# Side-chain changes in a minibinder against a BamE domain protein

The target was an outer membrane protein assembly factor BamE domain-containing protein from Rhodobacterales.

Target sequence: MTRFGGAHRALLATALLLVLPPGTATAQTANPAHQLDPKAGFSSESRRYPDMNATYAREGHEERIARIRSVQPGMSRLDLQRTLGRPAIGYRDGSLEYHLSLSLTGRDRLICQYRVFFDDDGAVERAAWRRPQCANLIWAR

Starting minibinder, 66 residues: MEPITEEEYFREFARQDDEDEEERRRDAEVIAAARRAYPVSFYRYDGLVYGLARKPDGRAVSFIPP

Computed backbone of the complex, before any changes:
Amino acid sequence: MTRFGGAHRALLATALLLVLPPGTATAQTANPAHQLDPKAGFSSESRRYPDMNATYAREGHEERIARIRSVQPGMSRLDLQRTLGRPAIGYRDGSLEYHLSLSLTGRDRLICQYRVFFDDDGAVERAAWRRPQCANLIWAR
Amino acid sequence: MEPITEEEYFREFARQDDEDEEERRRDAEVIAAARRAYPVSFYRYDGLVYGLARKPDGRAVSFIPP
Repeated sequence: MTRFGGAHRALLATALLLVLPPGTATAQTANPAHQLDPKAGFSSESRRYPDMNATYAREGHEERIARIRSVQPGMSRLDLQRTLGRPAIGYRDGSLEYHLSLSLTGRDRLICQYRVFFDDDGAVERAAWRRPQCANLIWAR
Repeated sequence: MEPITEEEYFREFARQDDEDEEERRRDAEVIAAARRAYPVSFYRYDGLVYGLARKPDGRAVSFIPP
């Protein structure tokens, strides 16, 4: 466009047209209950699948992705445990870590670490996935 | 899922986990242990990389990320 004589204005027009992104992806990543936070603190025990327990690696707590998506901020601790069942780890701060077997494809499963934090009233305040592969399963659908 | 090499897998995985070398070392130990127990293949899917151990019943379980 103005590349030949001083293309200083081409950036403005092109940039504005390209900056109309879809808002849905941002809303998904903004959900406090389904954030990617590898630094939230997770146990290392599940990382030794083949050495410690091949059955654990295969059968972790199977859960449907739709059921996981029902976890929301404000959900009570009791309702969370009714939804996800027994946590793998309970932390001193009252948070709960789940080790979940989620469907990656029809035959393949992904073992995921998910840690749920509660506010002072005992309601879900935020929750974190350790790995982007796991968070992406929740976000993509 | 697109098959990839183990080298390609570790290159991509290291890019995603750039701040914690100890975490990368532990993940490599998990892969090495998985290879002793089950056949392991590596894949790209939806812009991410995976290692899958194939159990005798034909089902695969991703052990990476654990």

The site combined a stretch of strands and loop, target L104 to Q113, with a patch where target R131 led into a helix carrying P132, Q133 and N136. The starting binder's third strand paired with the backbone of target R109, while its second strand lay against target L104, L110, Q133 and N136.

All structures and binding effects here were computed, and would need experiments to confirm them. Each candidate was made from, and compared with, the best design so far, called the incumbent.

## Candidate 1: D27H/P65F

Predicted engagement of the target by the D27H/P65F variant intensified greatly. In the binder's second helix, D27 had grazed target R131, whereas H27 made no lasting contact. Binder loop residue P65 had rested against target R131 and Q133, while F65 only brushed target M52. The pose shifted, and binder D18 gained a backbone hydrogen bond to target K39. These contacts did not readily explain so large a gain. Both changes were carried forward.

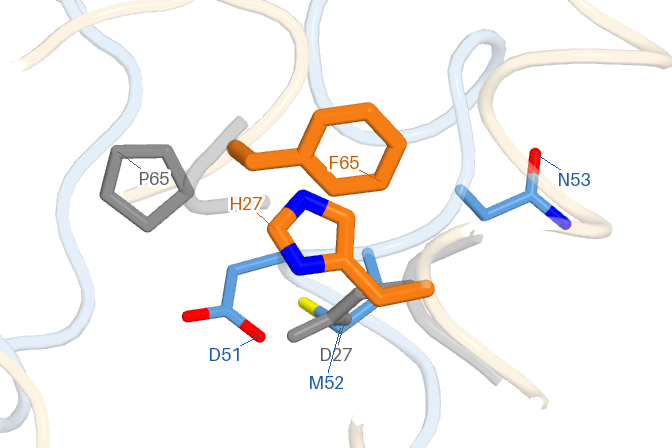
P65F and D27H with target D51, M52 and N53, showing old side chains in gray, new ones in orange and target residues in blue. Each close-up shows one of several predicted models, with close polar atoms joined by dashes; the text follows the consensus of the predictions, so the two can differ.

## Candidate 2: D17Y/S62W

The D17Y/S62W variant's modelled engagement faded sharply. D17, in the binder's first helix, had formed a salt bridge with target R131, touched P132 and hydrogen-bonded to Q133. Tyrosine kept all but the salt bridge. In the binder's third strand, S62 had skimmed target A57, R109 and I111, and tryptophan skimmed only A57. The binder moved, perhaps to accommodate one or both large rings.

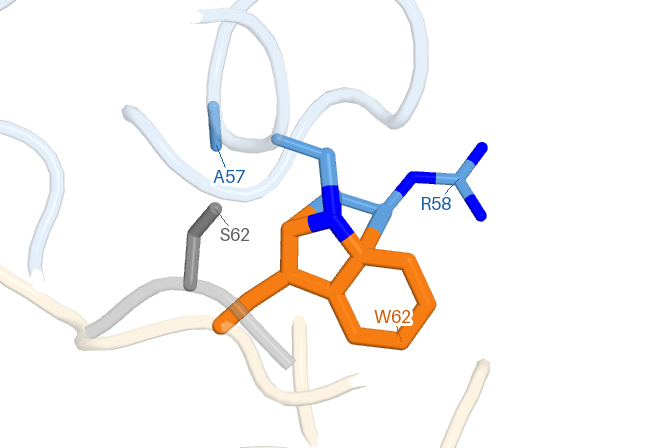
S62W beside target A57 and R58.

## Candidate 3: Q16R/H27N

The thing to know about Q16R/H27N is that it greatly weakened the predicted interaction. Binder Q16, in the first helix, had lightly touched target P132 and Q133, but arginine found no stable partner. Binder position 27 had none before or after. The damage may have been indirect: in the shifted pose, neighboring D17 lost its hold on target R131, P132 and Q133.

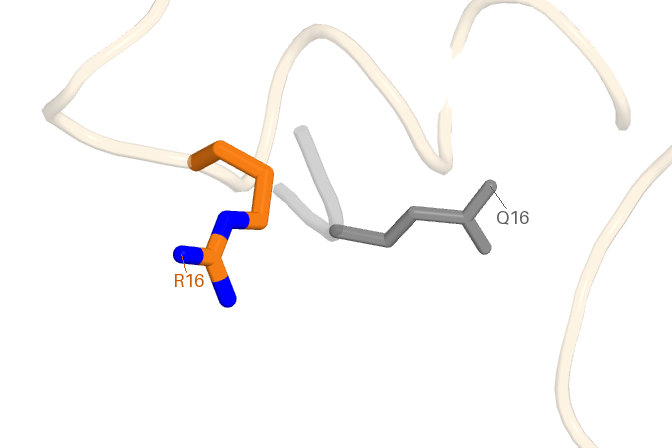
Q16R, with no target residue near enough to be drawn.

## Candidate 4: Y50Q/R54D

Y50Q/R54D was predicted to strongly disfavor complex formation. Both changes sat in the binder's second strand. Y50 had nestled against target L104, L110 and Q133; glutamine kept only L110 and added a hydrogen bond to the backbone of target R109. Binder R54 had formed a salt bridge with target D108, which aspartate lost. A polar amide plausibly covered the target leucines poorly, though this pair could not separate the two effects.

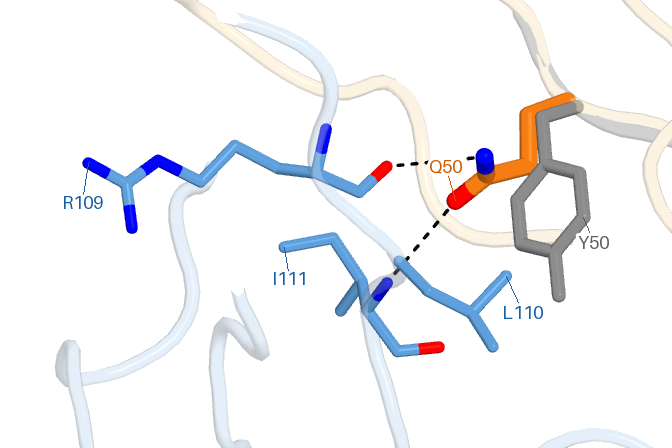
Y50Q with target R109, L110 and I111.

## Candidate 5: R26I/Y50R

Honestly, the R26I/Y50R mutant looked like a big step backward in the predictions. Binder R26, in the second helix, had only grazed target Y49, while binder Y50 had covered target L104 and L110. The variant could not be placed reliably, so its contacts were unknown. Putting a charge against those leucines was a plausible cause.

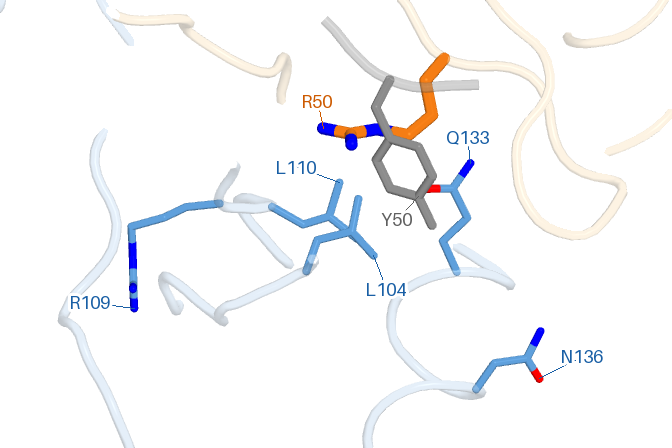
Y50R with target L104, R109, L110, Q133 and N136.

## Candidate 6: L48Y/Y50W

My reading of the prediction is that L48Y/Y50W weakened binding substantially. In the binder's second strand, Y48 retained leucine's contacts with target Q133 and N136 and added P132, while W50 met the same partners as tyrosine. Yet the pose moved, and binder D17 lost its hydrogen bond to target Q133. The larger rings may have crowded an already snug surface.

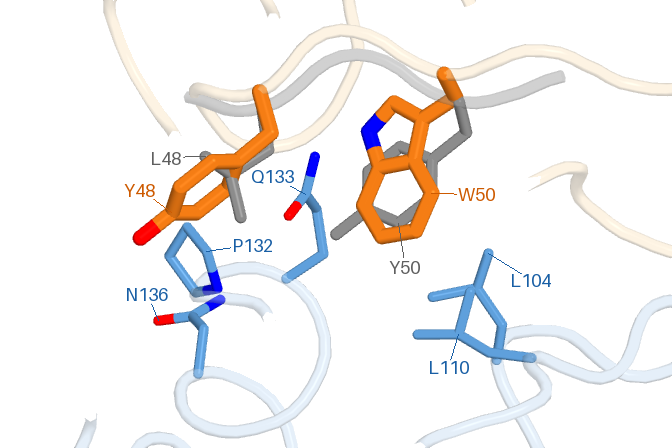
L48Y and Y50W among target L104, L110, P132, Q133 and N136.

## Candidate 7: E22H/L48K

Computed engagement by the E22H/L48K variant waned. Binder position 22, in the second helix, held no contact in either form. Binder K48 still lay against target Q133 and N136 and also reached P132, with a shift in pose. Lysine's long stem can stand in for leucine, but its charged tip may have been costly here without an acidic partner.

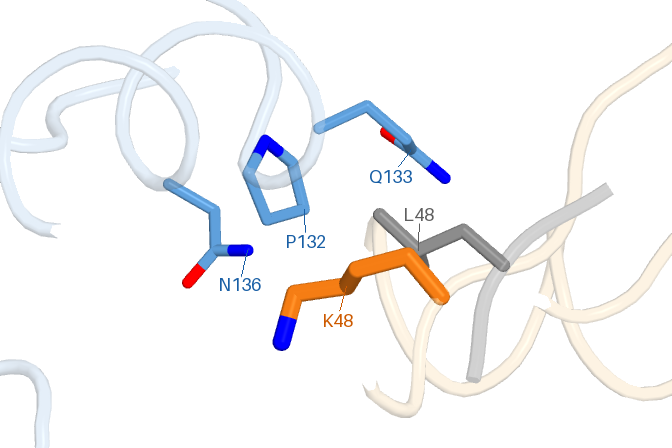
L48K beside target P132, Q133 and N136.

## Candidate 8: A34F/I64Y

The A34F/I64Y variant's predicted engagement faded. In the binder's second helix, F34 reached target M52 and A57, which alanine had not. Binder loop residue I64 had brushed those same residues, and tyrosine lost that touch. The pose changed and the bond from binder D18 to target K39 disappeared, so the new packing may have come at the expense of overall fit.

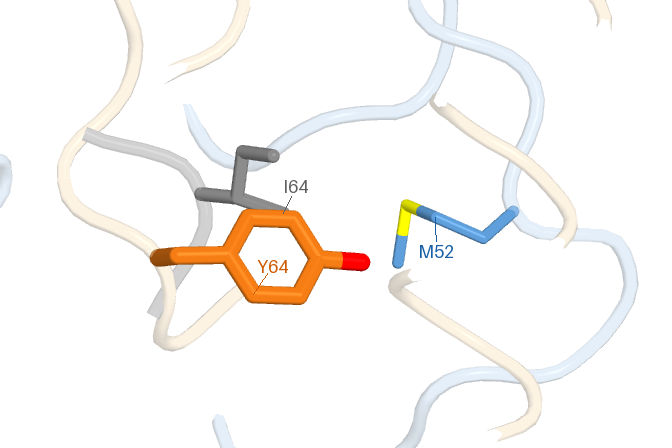
I64Y with target M52.

## Candidate 9: D17Q/A60W

The main point about D17Q/A60W is that it weakened the modelled interaction. Binder Q17 stayed against target P132 and hydrogen-bonded to R131 and Q133, but gave up aspartate's salt bridge. In the binder's third strand, A60 had skimmed target R107 and D108; tryptophan added only a glancing touch of R109. The longer, neutral residue at 17 or the poorly engaged ring at 60 could have been responsible.

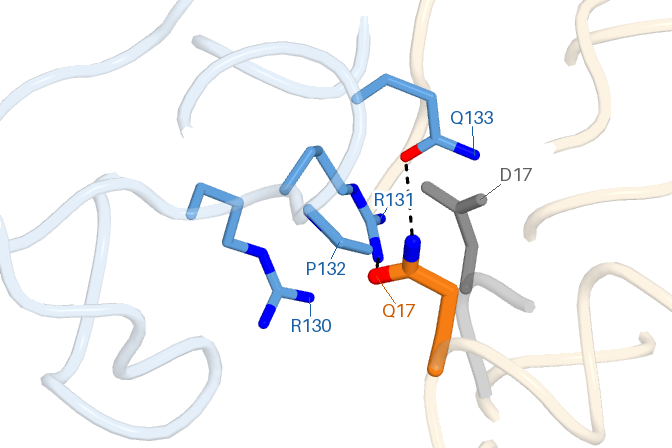
D17Q with target R130, R131, P132 and Q133.

## Candidate 10: D17W/E22G

Going by the computation, D17W/E22G weakened binding severely. Binder W17 leaned on target L36 and P132 but lost aspartate's polar links to R131 and Q133. As the pose shifted, binder D46 also lost its hydrogen bond to target N136. Binder G22, like the glutamate before it, made no lasting contact, though glycine may have loosened its helix.

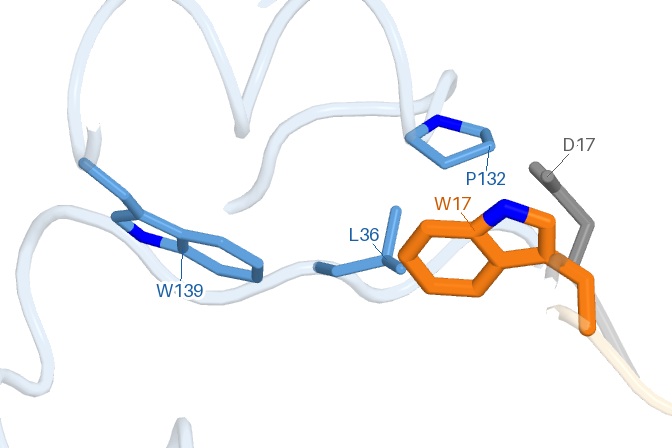
D17W near target L36, P132 and W139.

## Candidate 11: L48I/R54P

L48I/R54P was expected to heavily disfavor complex formation. Binder I48 kept target Q133 but exchanged N136 for L110 and L137. Binder P54 lost arginine's salt bridge to target D108 and merely grazed Y56. Along the same strand, V49 lost its backbone hydrogen bond to target Q133, and Y50 left target L110. Proline often distorts strands, which could account for this, although isoleucine's different branching might also have contributed.

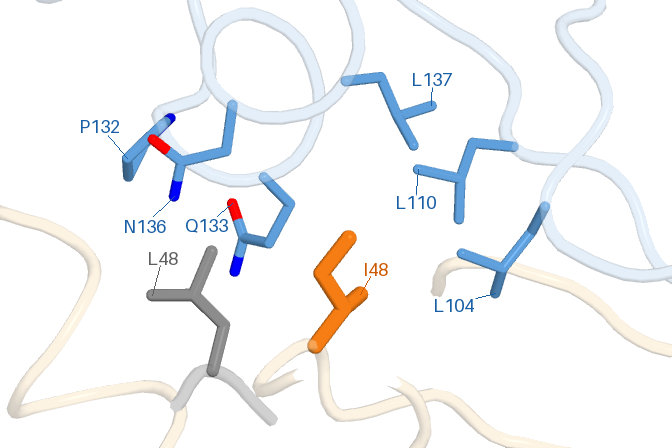
L48I among target L104, L110, P132, Q133, N136 and L137.

## Candidate 12: M1D/R54H

Frankly, the M1D/R54H mutant looked like a step backward for predicted binding. The binder's N-terminal methionine had rested on target T105, and binder R54 had paired with target D108. Neither replacement held a contact. In the altered pose, a new salt bridge from binder R26 to target E45 apparently did not make up the difference.

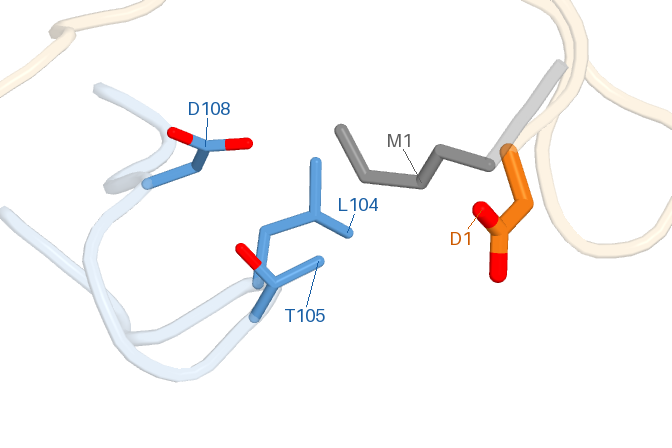
M1D with target L104, T105 and D108.

## Candidate 13: R26E/R54D

Predicted engagement by the R26E/R54D variant persisted about unchanged, and the incumbent stayed. Where binder R26 had brushed target Y49, glutamate settled against it and formed a salt bridge with target R48. Binder D54 lost the bridge to target D108, but also removed a positive charge from beside target R107. Gains and losses may have cancelled. This also hinted that Y50Q had been the costlier half of Y50Q/R54D.

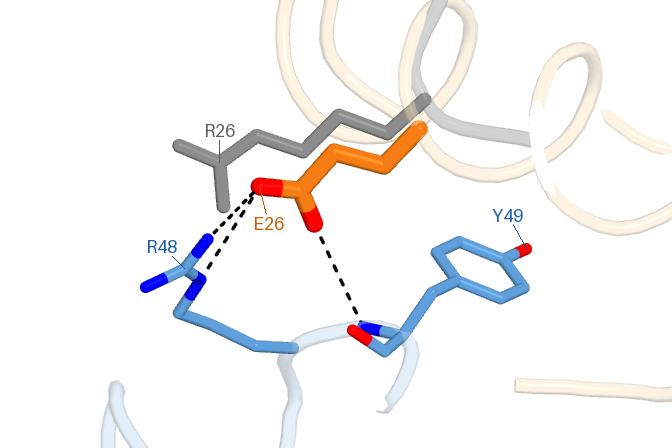
R26E beside target R48 and Y49.

## Candidate 14: D17Y/I64M

The D17Y/I64M variant's computed engagement fell away steeply. Binder Y17 again kept target P132 and Q133 while losing the R131 salt bridge. Binder M64 traded isoleucine's faint contacts with target M52 and A57 for packing against H99, I111 and Q113, and the pose shifted. Tyrosine at 17 had now fared badly alongside two different changes, making it the likelier cause.

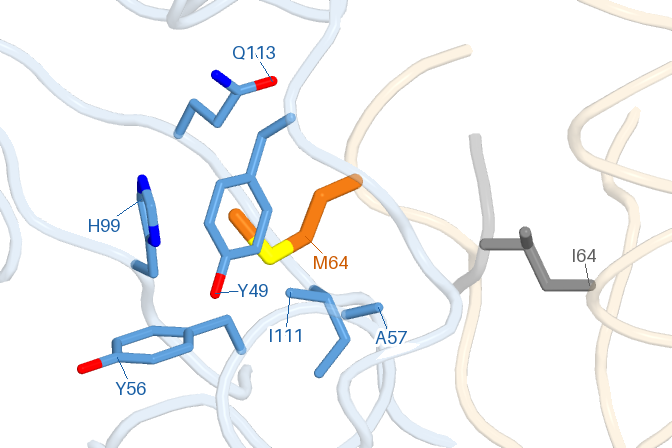
I64M among target Y49, Y56, A57, H99, I111 and Q113.

## Candidate 15: D17N/A60R

The thing to know about D17N/A60R is that it strengthened the predicted interaction. Binder N17, about the size of aspartate, lost the salt bridge but hydrogen-bonded to target R131 and Q133 and stayed against P132. Where binder A60 had made only light contact, R60 lay along target D108, formed a salt bridge with it and paired backbone to backbone with target R109.

In the shifted pose, binder F13 and Q16 engaged target Q133, while binder R54 left target D108 and R107. R60 seemed to take over the D108 pairing without the nearby repulsion, though neither change was tested alone. Both were carried forward.

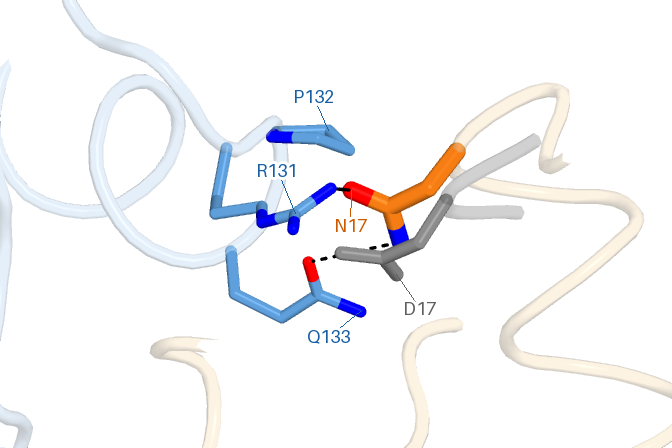
D17N with target R131, P132 and Q133.

## Candidate 16: Y38L/Y50I

My reading is that Y38L/Y50I left predicted binding essentially unchanged, so the incumbent stayed. Binder loop residue Y38 had skimmed target T55 and Y56, and leucine made no stable contact. Binder I50 met target L104, L110 and Q133 as tyrosine had, suggesting that hydrophobic coverage mattered more there than the ring or its hydroxyl.

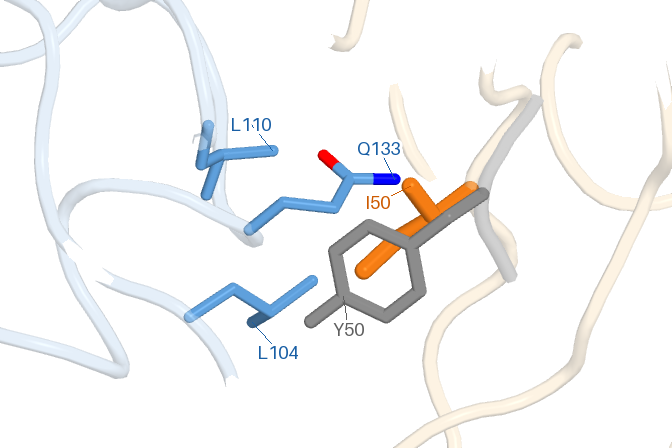
Y50I against target L104, L110 and Q133.

## What this target wants from a binder

The best design overall was candidate 15, carrying D17N/D27H/A60R/P65F. It was predicted to bind far better than the start, with a confidently modelled interface.

Final sequence: MEPITEEEYFREFARQNDEDEEERRRHAEVIAAARRAYPVSFYRYDGLVYGLARKPDGRRVSFIFP

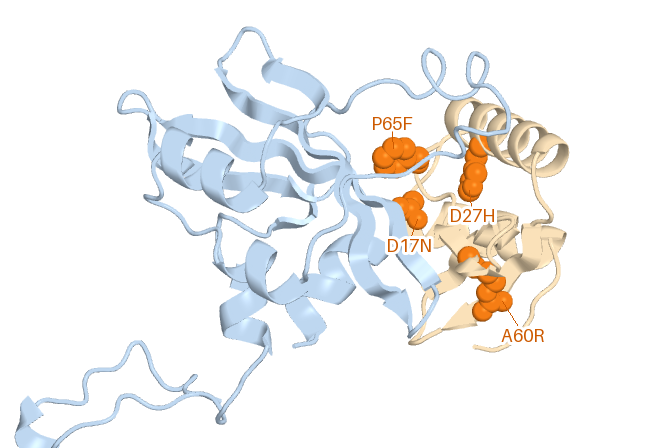
The final complex, with the target in pale blue, the binder in pale orange and side chains that differ from the start as orange spheres.

Because changes came in pairs, preferences at single positions remained inferences. The predictions favored a binder that gripped both parts of the site. Along the target strand, binder R60 and S62 paired with the backbone of R109, arginine at binder position 60 complemented target D108, and binder V61, I64 and F65 gathered around target I111. At the helical patch, binder F13, Q16, N17, L48 and V49 converged on target Q133, and binder D46 hydrogen-bonded to target N136.

The favored side chains were a short polar one at binder position 17, asparagine or aspartate, leucine at 48, and tyrosine or isoleucine at 50 to cover target L104 and L110. The salt bridge from binder position 54 appeared dispensable in designs that gained one at E26 or R60.

The predictions argued against large aromatics at binder position 17, glutamine, arginine or tryptophan at 50, tyrosine, lysine or isoleucine at 48, and proline at 54. Tryptophan at 60 or 62 also appeared only in poorer designs. Added bulk often reached new target residues, but that alone did not reliably improve predicted binding.